# A Minibinder Against a DAPG Hydrolase Family Protein: Side Chains at the Interface

The target was a DAPG hydrolase family protein from Micrococcales, of which the chain shown may be a single domain. The binder was a 63-residue minibinder.

Target sequence: MFSFDEALDPRPLPRETGWERQSDGSLLVCVRTDLRGVTGKMFDWWFGSRPGTREYRWWHPLDHQSSSWTGGERGAVVGSTHVIIEDMTELKGLPLRVQFVEPTSVLSADAYHRAVADGNVSVAIAGRTADGHDGAVDEDGNLLGGRMLHLGRDTEWGMVLRSRFLIGSDLAETHSPTEIEKLIDEGIGPNLVQHCYEEFTYLSRVLPAIYAAESGAHLTRIW

Starting binder sequence: MEKKLEKELKELREQGFTPRYEQDYIVKRNKTISRYRVLLFVNEKGYRYILYDVDKDELDILR

Backbone model:
Amino acid sequence: MFSFDEALDPRPLPRETGWERQSDGSLLVCVRTDLRGVTGKMFDWWFGSRPGTREYRWWHPLDHQSSSWTGGERGAVVGSTHVIIEDMTELKGLPLRVQFVEPTSVLSADAYHRAVADGNVSVAIAGRTADGHDGAVDEDGNLLGGRMLHLGRDTEWGMVLRSRFLIGSDLAETHSPTEIEKLIDEGIGPNLVQHCYEEFTYLSRVLPAIYAAESGAHLTRIW
Amino acid sequence: MEKKLEKELKELREQGFTPRYEQDYIVKRNKTISRYRVLLFVNEKGYRYILYDVDKDELDILR
Repeated sequence: MFSFDEALDPRPLPRETGWERQSDGSLLVCVRTDLRGVTGKMFDWWFGSRPGTREYRWWHPLDHQSSSWTGGERGAVVGSTHVIIEDMTELKGLPLRVQFVEPTSVLSADAYHRAVADGNVSVAIAGRTADGHDGAVDEDGNLLGGRMLHLGRDTEWGMVLRSRFLIGSDLAETHSPTEIEKLIDEGIGPNLVQHCYEEFTYLSRVLPAIYAAESGAHLTRIW
Repeated sequence: MEKKLEKELKELREQGFTPRYEQDYIVKRNKTISRYRVLLFVNEKGYRYILYDVDKDELDILR
């Protein structure tokens, strides 16, 4: 059974990258990206900087189309909602929302805090995801759709990033597995794997410079 | 071939900016190759960073 907690283990995982249909009909997508020259601090700053459409297109020059933000404040990730249109490789013009939440909404709090204290986690970005720019919210304003995690661990050369997406998992309370499988095509798996790997590879080329310029930090190593 | 970039580089030098970072990279998808260059310039008061589309000779300036 899949658990977001597996990303906390600093050792190699049996599957760092891939996709798998879950028994409830949701789709798991896992992507490992090695971000040379990027730290967890830079990565966290990036999301807190609330990239608009121009910065978003620097993130993925081919796939990212538009970006706006609602809720939250610059400098804080949790409480913000990223409102985007993007391609995912062969899938074109997808309207999506990502509502950022505390990492402990998907990670066991004790395991997460221990991993941070041990130096195995330098950044965690967690979110609720939904298709479209309207609707798909509960009575408390939480998006209903799926869950995602970007978990980074600093290394001597940069950062190991593990991205995990559990697509359609929130729908299991109101939809059968067959209904979710019909809504969430398995072809999303390879398309999102490629899109996600590419966007963080490209981000790693620009982020150190952007971060240094915005923060005044000295650039000591750039790829 | 890089006329727009060369014009921008001249203007940045005239404004006292010096280069800090330059990275070429390739975005490859299937049969399509796109070539980009990221440049960062700084002076005592600020910075400029540029995403340059090498193939199209087009600039996108961020700050």

The site of interest on the target joined helical residues, among them Arg54, Trp58, Glu198, Tyr202, Arg205, Val206, Ala209, Ile210, Ala213 and Glu214, to loop residues that included Pro61, Leu62, Asp63, Thr89, Glu90, Lys92, Ile222 and Trp223. It was therefore a mixed surface, with aromatic and aliphatic patches beside acidic and basic groups.

All structures and all binding outcomes described here were computed, not measured, and whether any of these designs binds in reality is unknown. Each candidate carried one substitution and was compared with the parent, meaning the best design up to that point. The starting binder was the first parent, and the model could not place it reliably on the target, so its contacts were undefined.

## R29M

Arg29 lay on strand 1 of the binder. Methionine replaced its long, positively charged side chain with an uncharged, flexible one. With the parent's pose unsettled, no partner on the target could be assigned to the arginine.

The predicted call on R29M was that it reduced binding, and the starting design remained the parent. The candidate had no dependable pose either, so contacts could not explain the result.

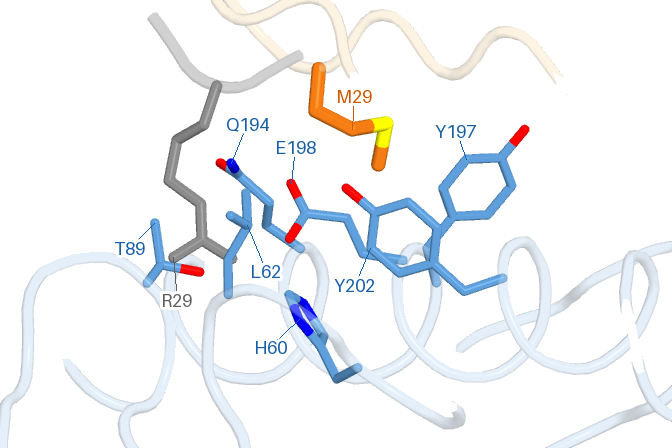
Close-up of R29M, with the old side chain in gray, the new one in orange and target residues in blue, including His60, Leu62, Thr89, Glu198 and Tyr202. These views use one predicted model apiece and draw its polar contacts as dashes; some don't hold up in repeat predictions, and the text doesn't count them.

## R29Y

The same strand 1 position next received tyrosine, which is large and aromatic but uncharged. The parent was still the starting design, and the contacts of Arg29 were still undefined.

Due to R29Y, the interaction was predicted to be undermined, and the substitution was not kept. Again no reliable pose emerged. Tyrosine shared with methionine the loss of arginine's positive charge, which may have mattered.

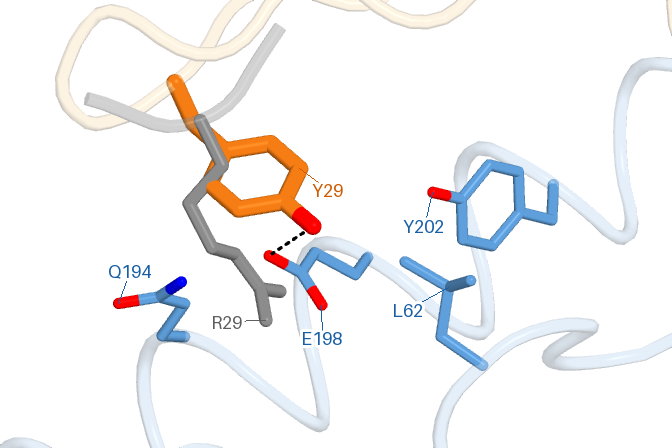
Close-up of R29Y, with the old binder laid onto the new pose and target residues Leu62, Gln194, Glu198 and Tyr202 drawn.

## R29V

Valine, the third replacement for Arg29, was short, branched and nonpolar. It too removed the positive charge, and it reached less far than arginine. The parent was unchanged, so the old contacts remained unknown.

The predicted effect on the binder's hold on the target was a looser one, and Arg29 was retained. The pose stayed uncertain. The loss of charge was again a possible cause, but no contact could confirm it.

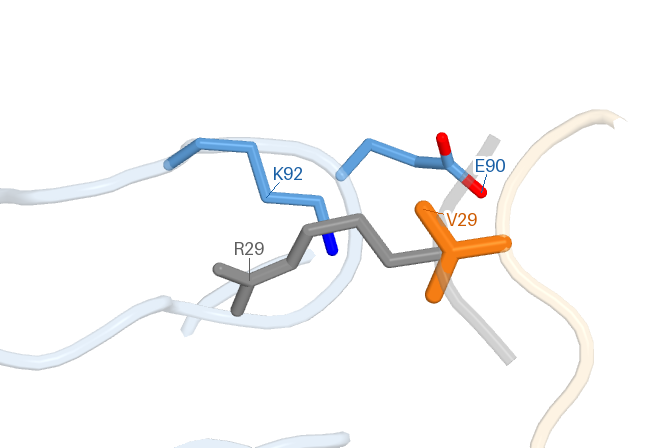
Close-up of R29V, with the old binder laid onto the new pose and target residues Glu90 and Lys92 drawn.

## L62F

Leu62 of the binder sat on strand 4, near the end of the chain. Phenylalanine kept the position nonpolar while adding an aromatic ring. No target contact could be assigned to the leucine in the parent.

The candidate was predicted to be a binder likely on par with the parent, and L62F was not carried forward. The model still gave no trustworthy pose, so the contacts did not show why the larger ring made so little difference.

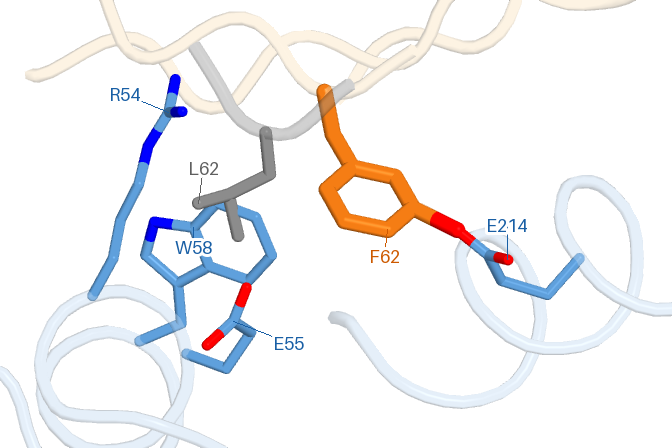
Close-up of L62F, with target residues Arg54, Glu55, Trp58 and Glu214 drawn.

## L51F

Leu51 occupied strand 3 of the binder. This substitution also exchanged leucine for phenylalanine, a broader and aromatic side chain. As before, the parent offered no defined contacts for comparison.

With L51F in place, the target was predicted to be engaged better than by the parent, and the candidate became the new parent. Phe51 now rested against the target's Trp58 and Val206. Its aromatic surface probably suited these nonpolar neighbors.

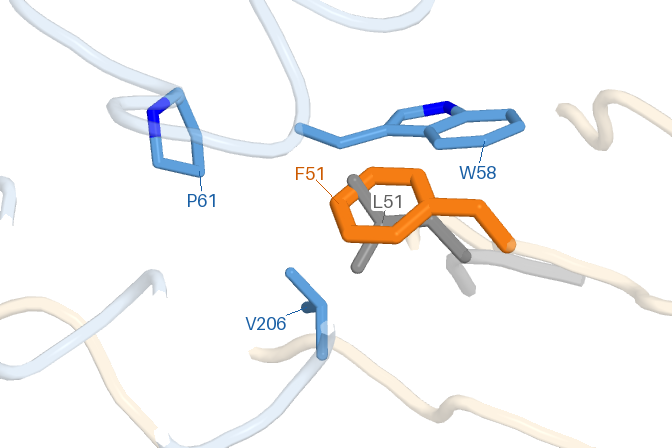
Close-up of L51F, with target residues Trp58, Pro61 and Val206 drawn.

## Y21M

Tyr21, on strand 1 of the binder, lay against the target's Ala209 in the new parent. Methionine was also sizeable and could fill nonpolar space, but it lacked the aromatic ring and the hydroxyl.

The predicted call was that Y21M reduced binding, and Tyr21 was kept. Met21 still touched Ala209, so the local contact did not account for the result. Elsewhere, the binder's Val38 lost its contact with Val206, and Tyr47 lost a hydrogen bond to Glu214; these losses may have contributed.

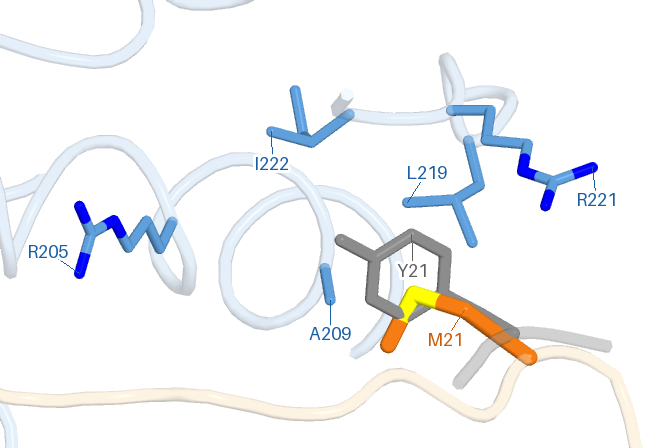
Close-up of Y21M, with target residues Arg205, Ala209, Leu219, Arg221 and Ile222 drawn.

## V27A

Val27, also on strand 1, contacted Leu62 and Tyr202 of the target. Alanine was likewise nonpolar but smaller, giving up part of the surface that valine could offer.

Due to V27A, the interaction was predicted to be greatly reinforced, and the substitution was carried forward. Ala27 kept both contacts, although Tyr47 of the binder lost its hydrogen bond to Glu214. The smaller side chain may have eased crowding, an inference the contact pattern alone did not prove.

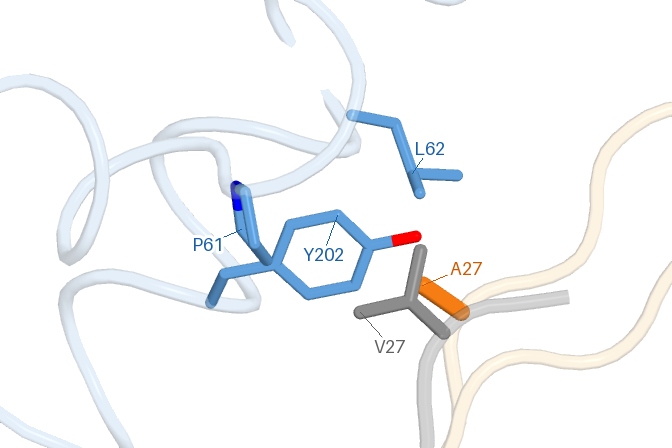
Close-up of V27A, with target residues Pro61, Leu62 and Tyr202 drawn.

## Y49F

Tyr49, on strand 3 of the binder, contacted Trp58, Ala209 and Ile210 of the target. Phenylalanine retained the aromatic ring and removed only the hydroxyl.

The binder's predicted hold on the target became tighter, and Y49F joined the parent. Phe49 kept all three contacts and added Val206. Elsewhere in the binder, Tyr25 gained contact with Pro61, and the backbone of Ile61 formed a hydrogen bond to Arg54. A purely nonpolar ring probably suited this greasy part of the site.

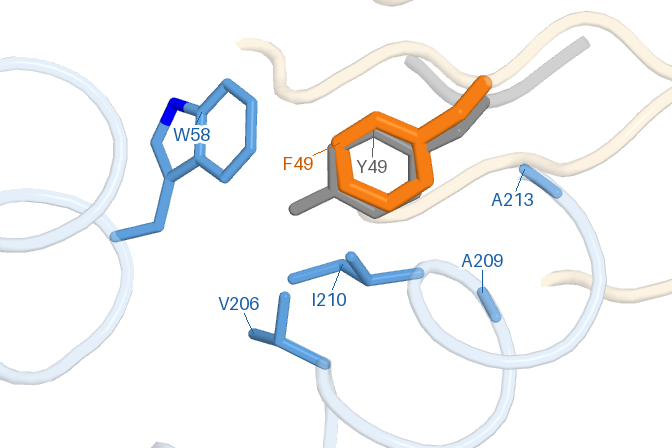
Close-up of Y49F, with target residues Trp58, Val206, Ala209, Ile210 and Ala213 drawn.

## D24A

Asp24 lay on strand 1 but made no lasting contact with the target. Alanine removed its negative charge and shortened the side chain.

The candidate was predicted to be likely a better binder than the parent, and D24A was carried forward. Ala24 made no lasting target contact either. The binder even lost the contact between Tyr25 and Pro61 and the hydrogen bond from the backbone of Ile61 to Arg54. The contacts therefore did not explain the gain.

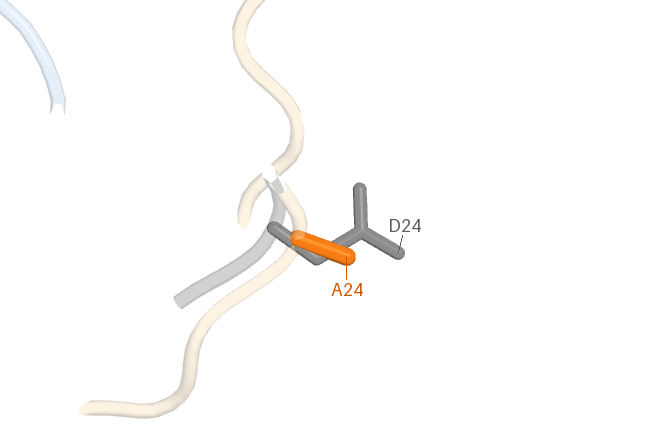
Close-up of D24A, with no target residue close enough to be drawn.

## S34H

Ser34, on strand 2 of the binder, only grazed the target's Leu62. Histidine offered a larger, aromatic side chain with more surface for that neighbor.

With S34H in place, the target was predicted to be engaged about as well as by the parent, and Ser34 stayed. His34 did make a fuller contact with Leu62, but this apparently added little of value.

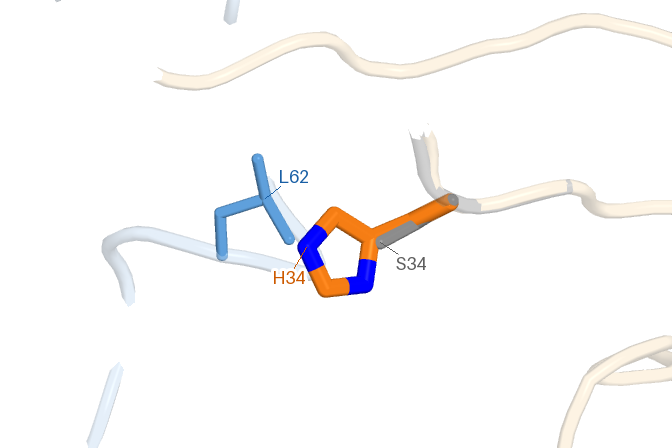
Close-up of S34H, with target residue Leu62 drawn.

## Y21H

By this stage Tyr21 of the binder had a fuller role in the parent. Its side chain formed a hydrogen bond to the backbone of Arg205 and contacted Ala209 and Ile222 of the target. Histidine was smaller, though still aromatic and polar.

The predicted call was that Y21H reduced binding strongly, and Tyr21 was kept. His21 touched Trp223 instead, and all of the tyrosine's listed contacts were gone. Phe49 also lost Val206, while the backbone of Ile61 regained its hydrogen bond to Arg54. The smaller ring probably could not replace what tyrosine supplied.

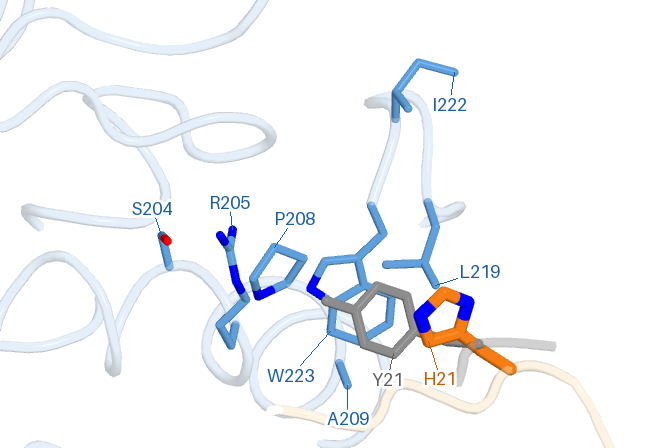
Close-up of Y21H, with target residues including Arg205, Ala209, Leu219, Ile222 and Trp223 drawn.

## F51L

This substitution returned position 51, on strand 3, to its original leucine, now within the improved parent. There, Phe51 contacted Trp58, Pro61 and Val206 of the target.

Due to F51L, the interaction was predicted to be severely undermined, and Phe51 was retained. The model could no longer place the binder reliably, so no contacts could be assigned to Leu51. Loss of the aromatic surface was the likely cause, in keeping with the earlier reverse exchange.

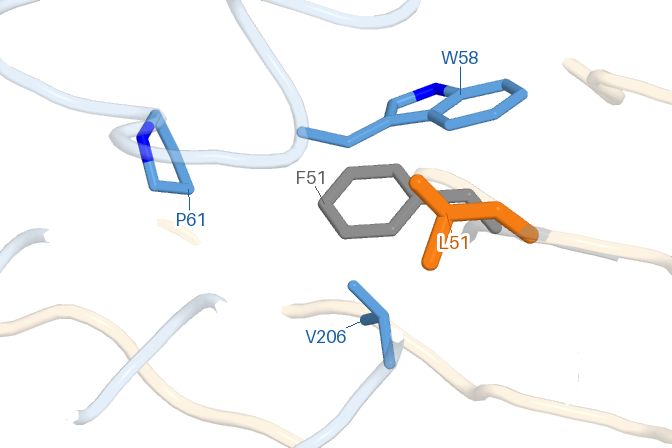
Close-up of F51L, with target residues Trp58, Pro61 and Val206 drawn.

## A27I

Ala27, on strand 1, contacted Leu62 and Tyr202 of the target. Isoleucine kept the position nonpolar but was much bulkier, larger even than the original valine.

The binder's predicted hold on the target became looser, and Ala27 stayed. Ile27 kept both contacts and added Pro61. Elsewhere, the binder's Arg20 gained a hydrogen bond to the backbone of Leu219, and the backbone of Ile61 gained one to Arg54. Excess bulk may have outweighed these additions.

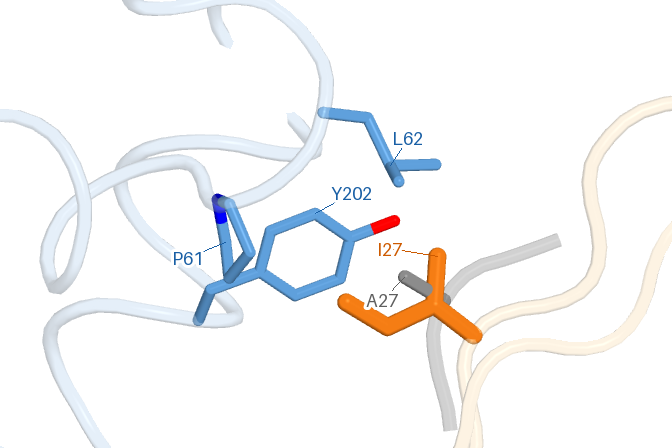
Close-up of A27I, with target residues Pro61, Leu62 and Tyr202 drawn.

## R29N

With a defined pose, the partners of Arg29 on strand 1 were now visible. It formed salt bridges with Asp63 and Glu198 of the target, and its side chain made a hydrogen bond to the backbone of Thr89, which it also touched. The like charge of Lys92 lay close by. Asparagine was polar but shorter and neutral.

The candidate was predicted to be likely a much poorer binder than the parent, and Arg29 was kept. Asn29 contacted only Leu62. A neutral side chain could not form the salt bridges, which probably explained much of the loss.

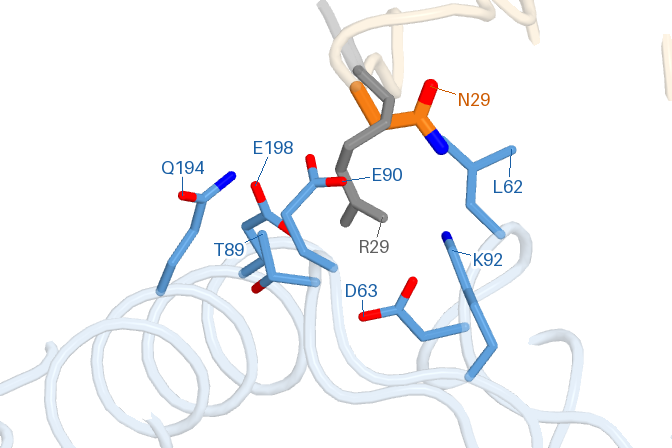
Close-up of R29N, with target residues including Leu62, Asp63, Thr89, Lys92 and Glu198 drawn.

## Y47D

Tyr47, on strand 3 of the binder, contacted Ala213 of the target. Aspartate replaced the large aromatic side chain with a small, negatively charged one.

With Y47D in place, the target was predicted to be engaged far worse than by the parent, and Tyr47 was retained. Asp47 still touched Ala213, and the binder's Leu40 gained Leu219, but Phe49 lost Val206. Losing the broad aromatic side chain was a plausible cause.

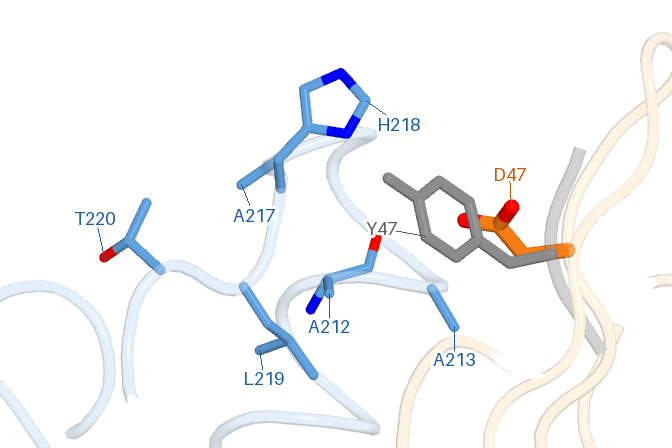
Close-up of Y47D, with target residues including Ala212, Ala213, Ala217, Leu219 and Thr220 drawn.

## R63N

Arg63 was the binder's last residue, in a loop, and had no lasting contact with the target. Asparagine removed its positive charge and shortened the side chain.

The predicted call was that R63N did essentially nothing to binding, and it was not carried forward. Asn63 also lacked a lasting target contact, consistent with a position outside the working interface.

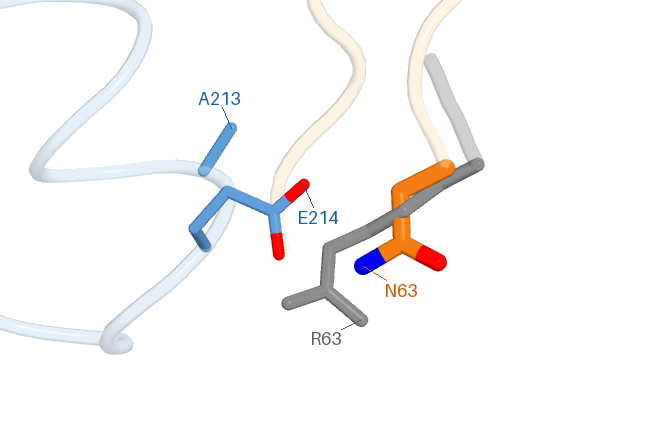
Close-up of R63N, with target residues Ala213 and Glu214 drawn.

## Y47G

Tyr47 was tested again, with its contact to Ala213 of the target intact in the parent. Glycine removed the side chain altogether without introducing a charge.

Due to Y47G, the interaction was predicted to be heavily undermined, and Tyr47 stayed. Gly47 made no lasting target contact, and Phe49 again lost Val206. As with aspartate, the missing aromatic bulk was the likely reason.

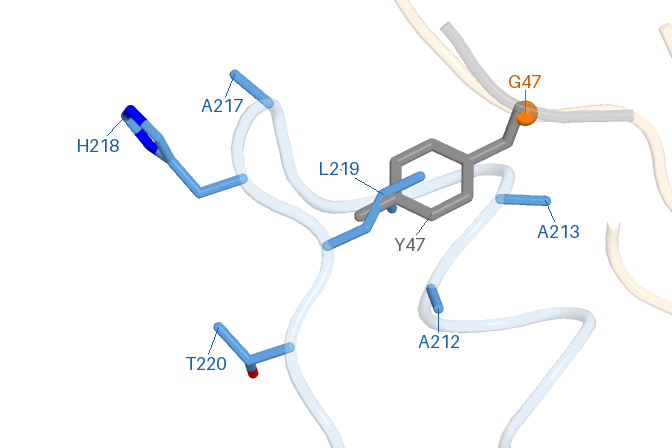
Close-up of Y47G, with target residues including Ala212, Ala213, Ala217, Leu219 and Thr220 drawn.

## A27S

Ala27 still contacted Leu62 and Tyr202 of the target. Serine was nearly as small as alanine but carried a polar hydroxyl.

The binder's predicted hold on the target became much looser, and Ala27 was kept. Ser27 preserved both contacts and even gained a hydrogen bond to Tyr202, so the contacts did not explain the loss. The added polarity may have been unfavorable here.

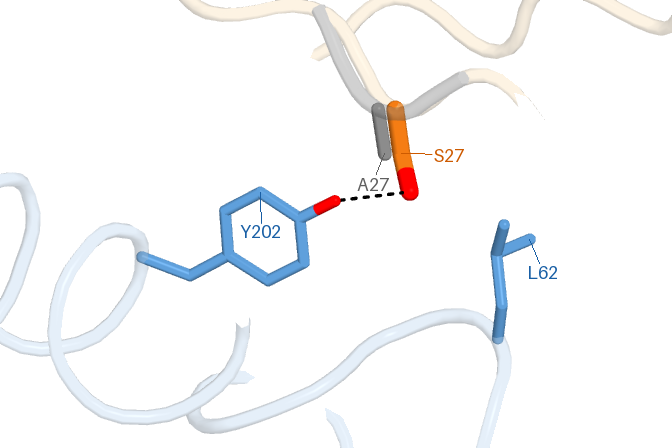
Close-up of A27S, with target residues Leu62 and Tyr202 drawn.

## The Best Design

The best predicted design was the one that combined L51F, V27A, Y49F and D24A. It was predicted to be a far better binder than the starting design, and the model placed it confidently on the target.

Final binder sequence: MEKKLEKELKELREQGFTPRYEQAYIAKRNKTISRYRVLLFVNEKGYRFIFYDVDKDELDILR

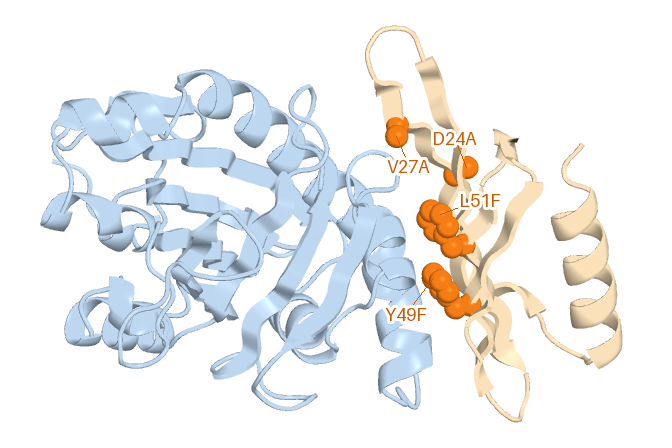
The whole final complex, with the target in pale blue, the binder in pale orange and the side chains that differ from the start shown as orange spheres.

## What This Target Wants from a Binder

The predictions favored a largely nonpolar, aromatic face on the binder with one well-placed positive charge. At position 51, phenylalanine was preferred to leucine in both directions of exchange, against the target's Trp58, Pro61 and Val206. At position 49, phenylalanine was preferred to tyrosine, beside Trp58, Val206, Ala209 and Ile210.

Tyrosine was favored at positions 21 and 47. Neither methionine nor histidine replaced it at 21, and neither aspartate nor glycine did at 47. Position 27 called for a side chain both small and nonpolar: valine and isoleucine were predicted to be worse than alanine, and so was serine, despite its extra hydrogen bond.

Arginine was favored at position 29, where it faced Asp63 and Glu198. All four uncharged replacements were predicted to weaken binding, although three were judged before a reliable pose existed. Removing the negative charge at position 24 was favored for reasons the contacts did not reveal.

Positions 34, 62 and 63 tolerated the single change tried at each, though 62 was tested only without a reliable pose. Tyr25, Tyr36, Val38, Leu40 and Asp60 also touched the target in the final model but were never varied, so their importance remained open. The predictions advised against bulk or polarity at 27, loss of charge at 29 and loss of the aromatic side chains at 21, 47 and 51. They also showed that an added contact did not guarantee a better predicted binder.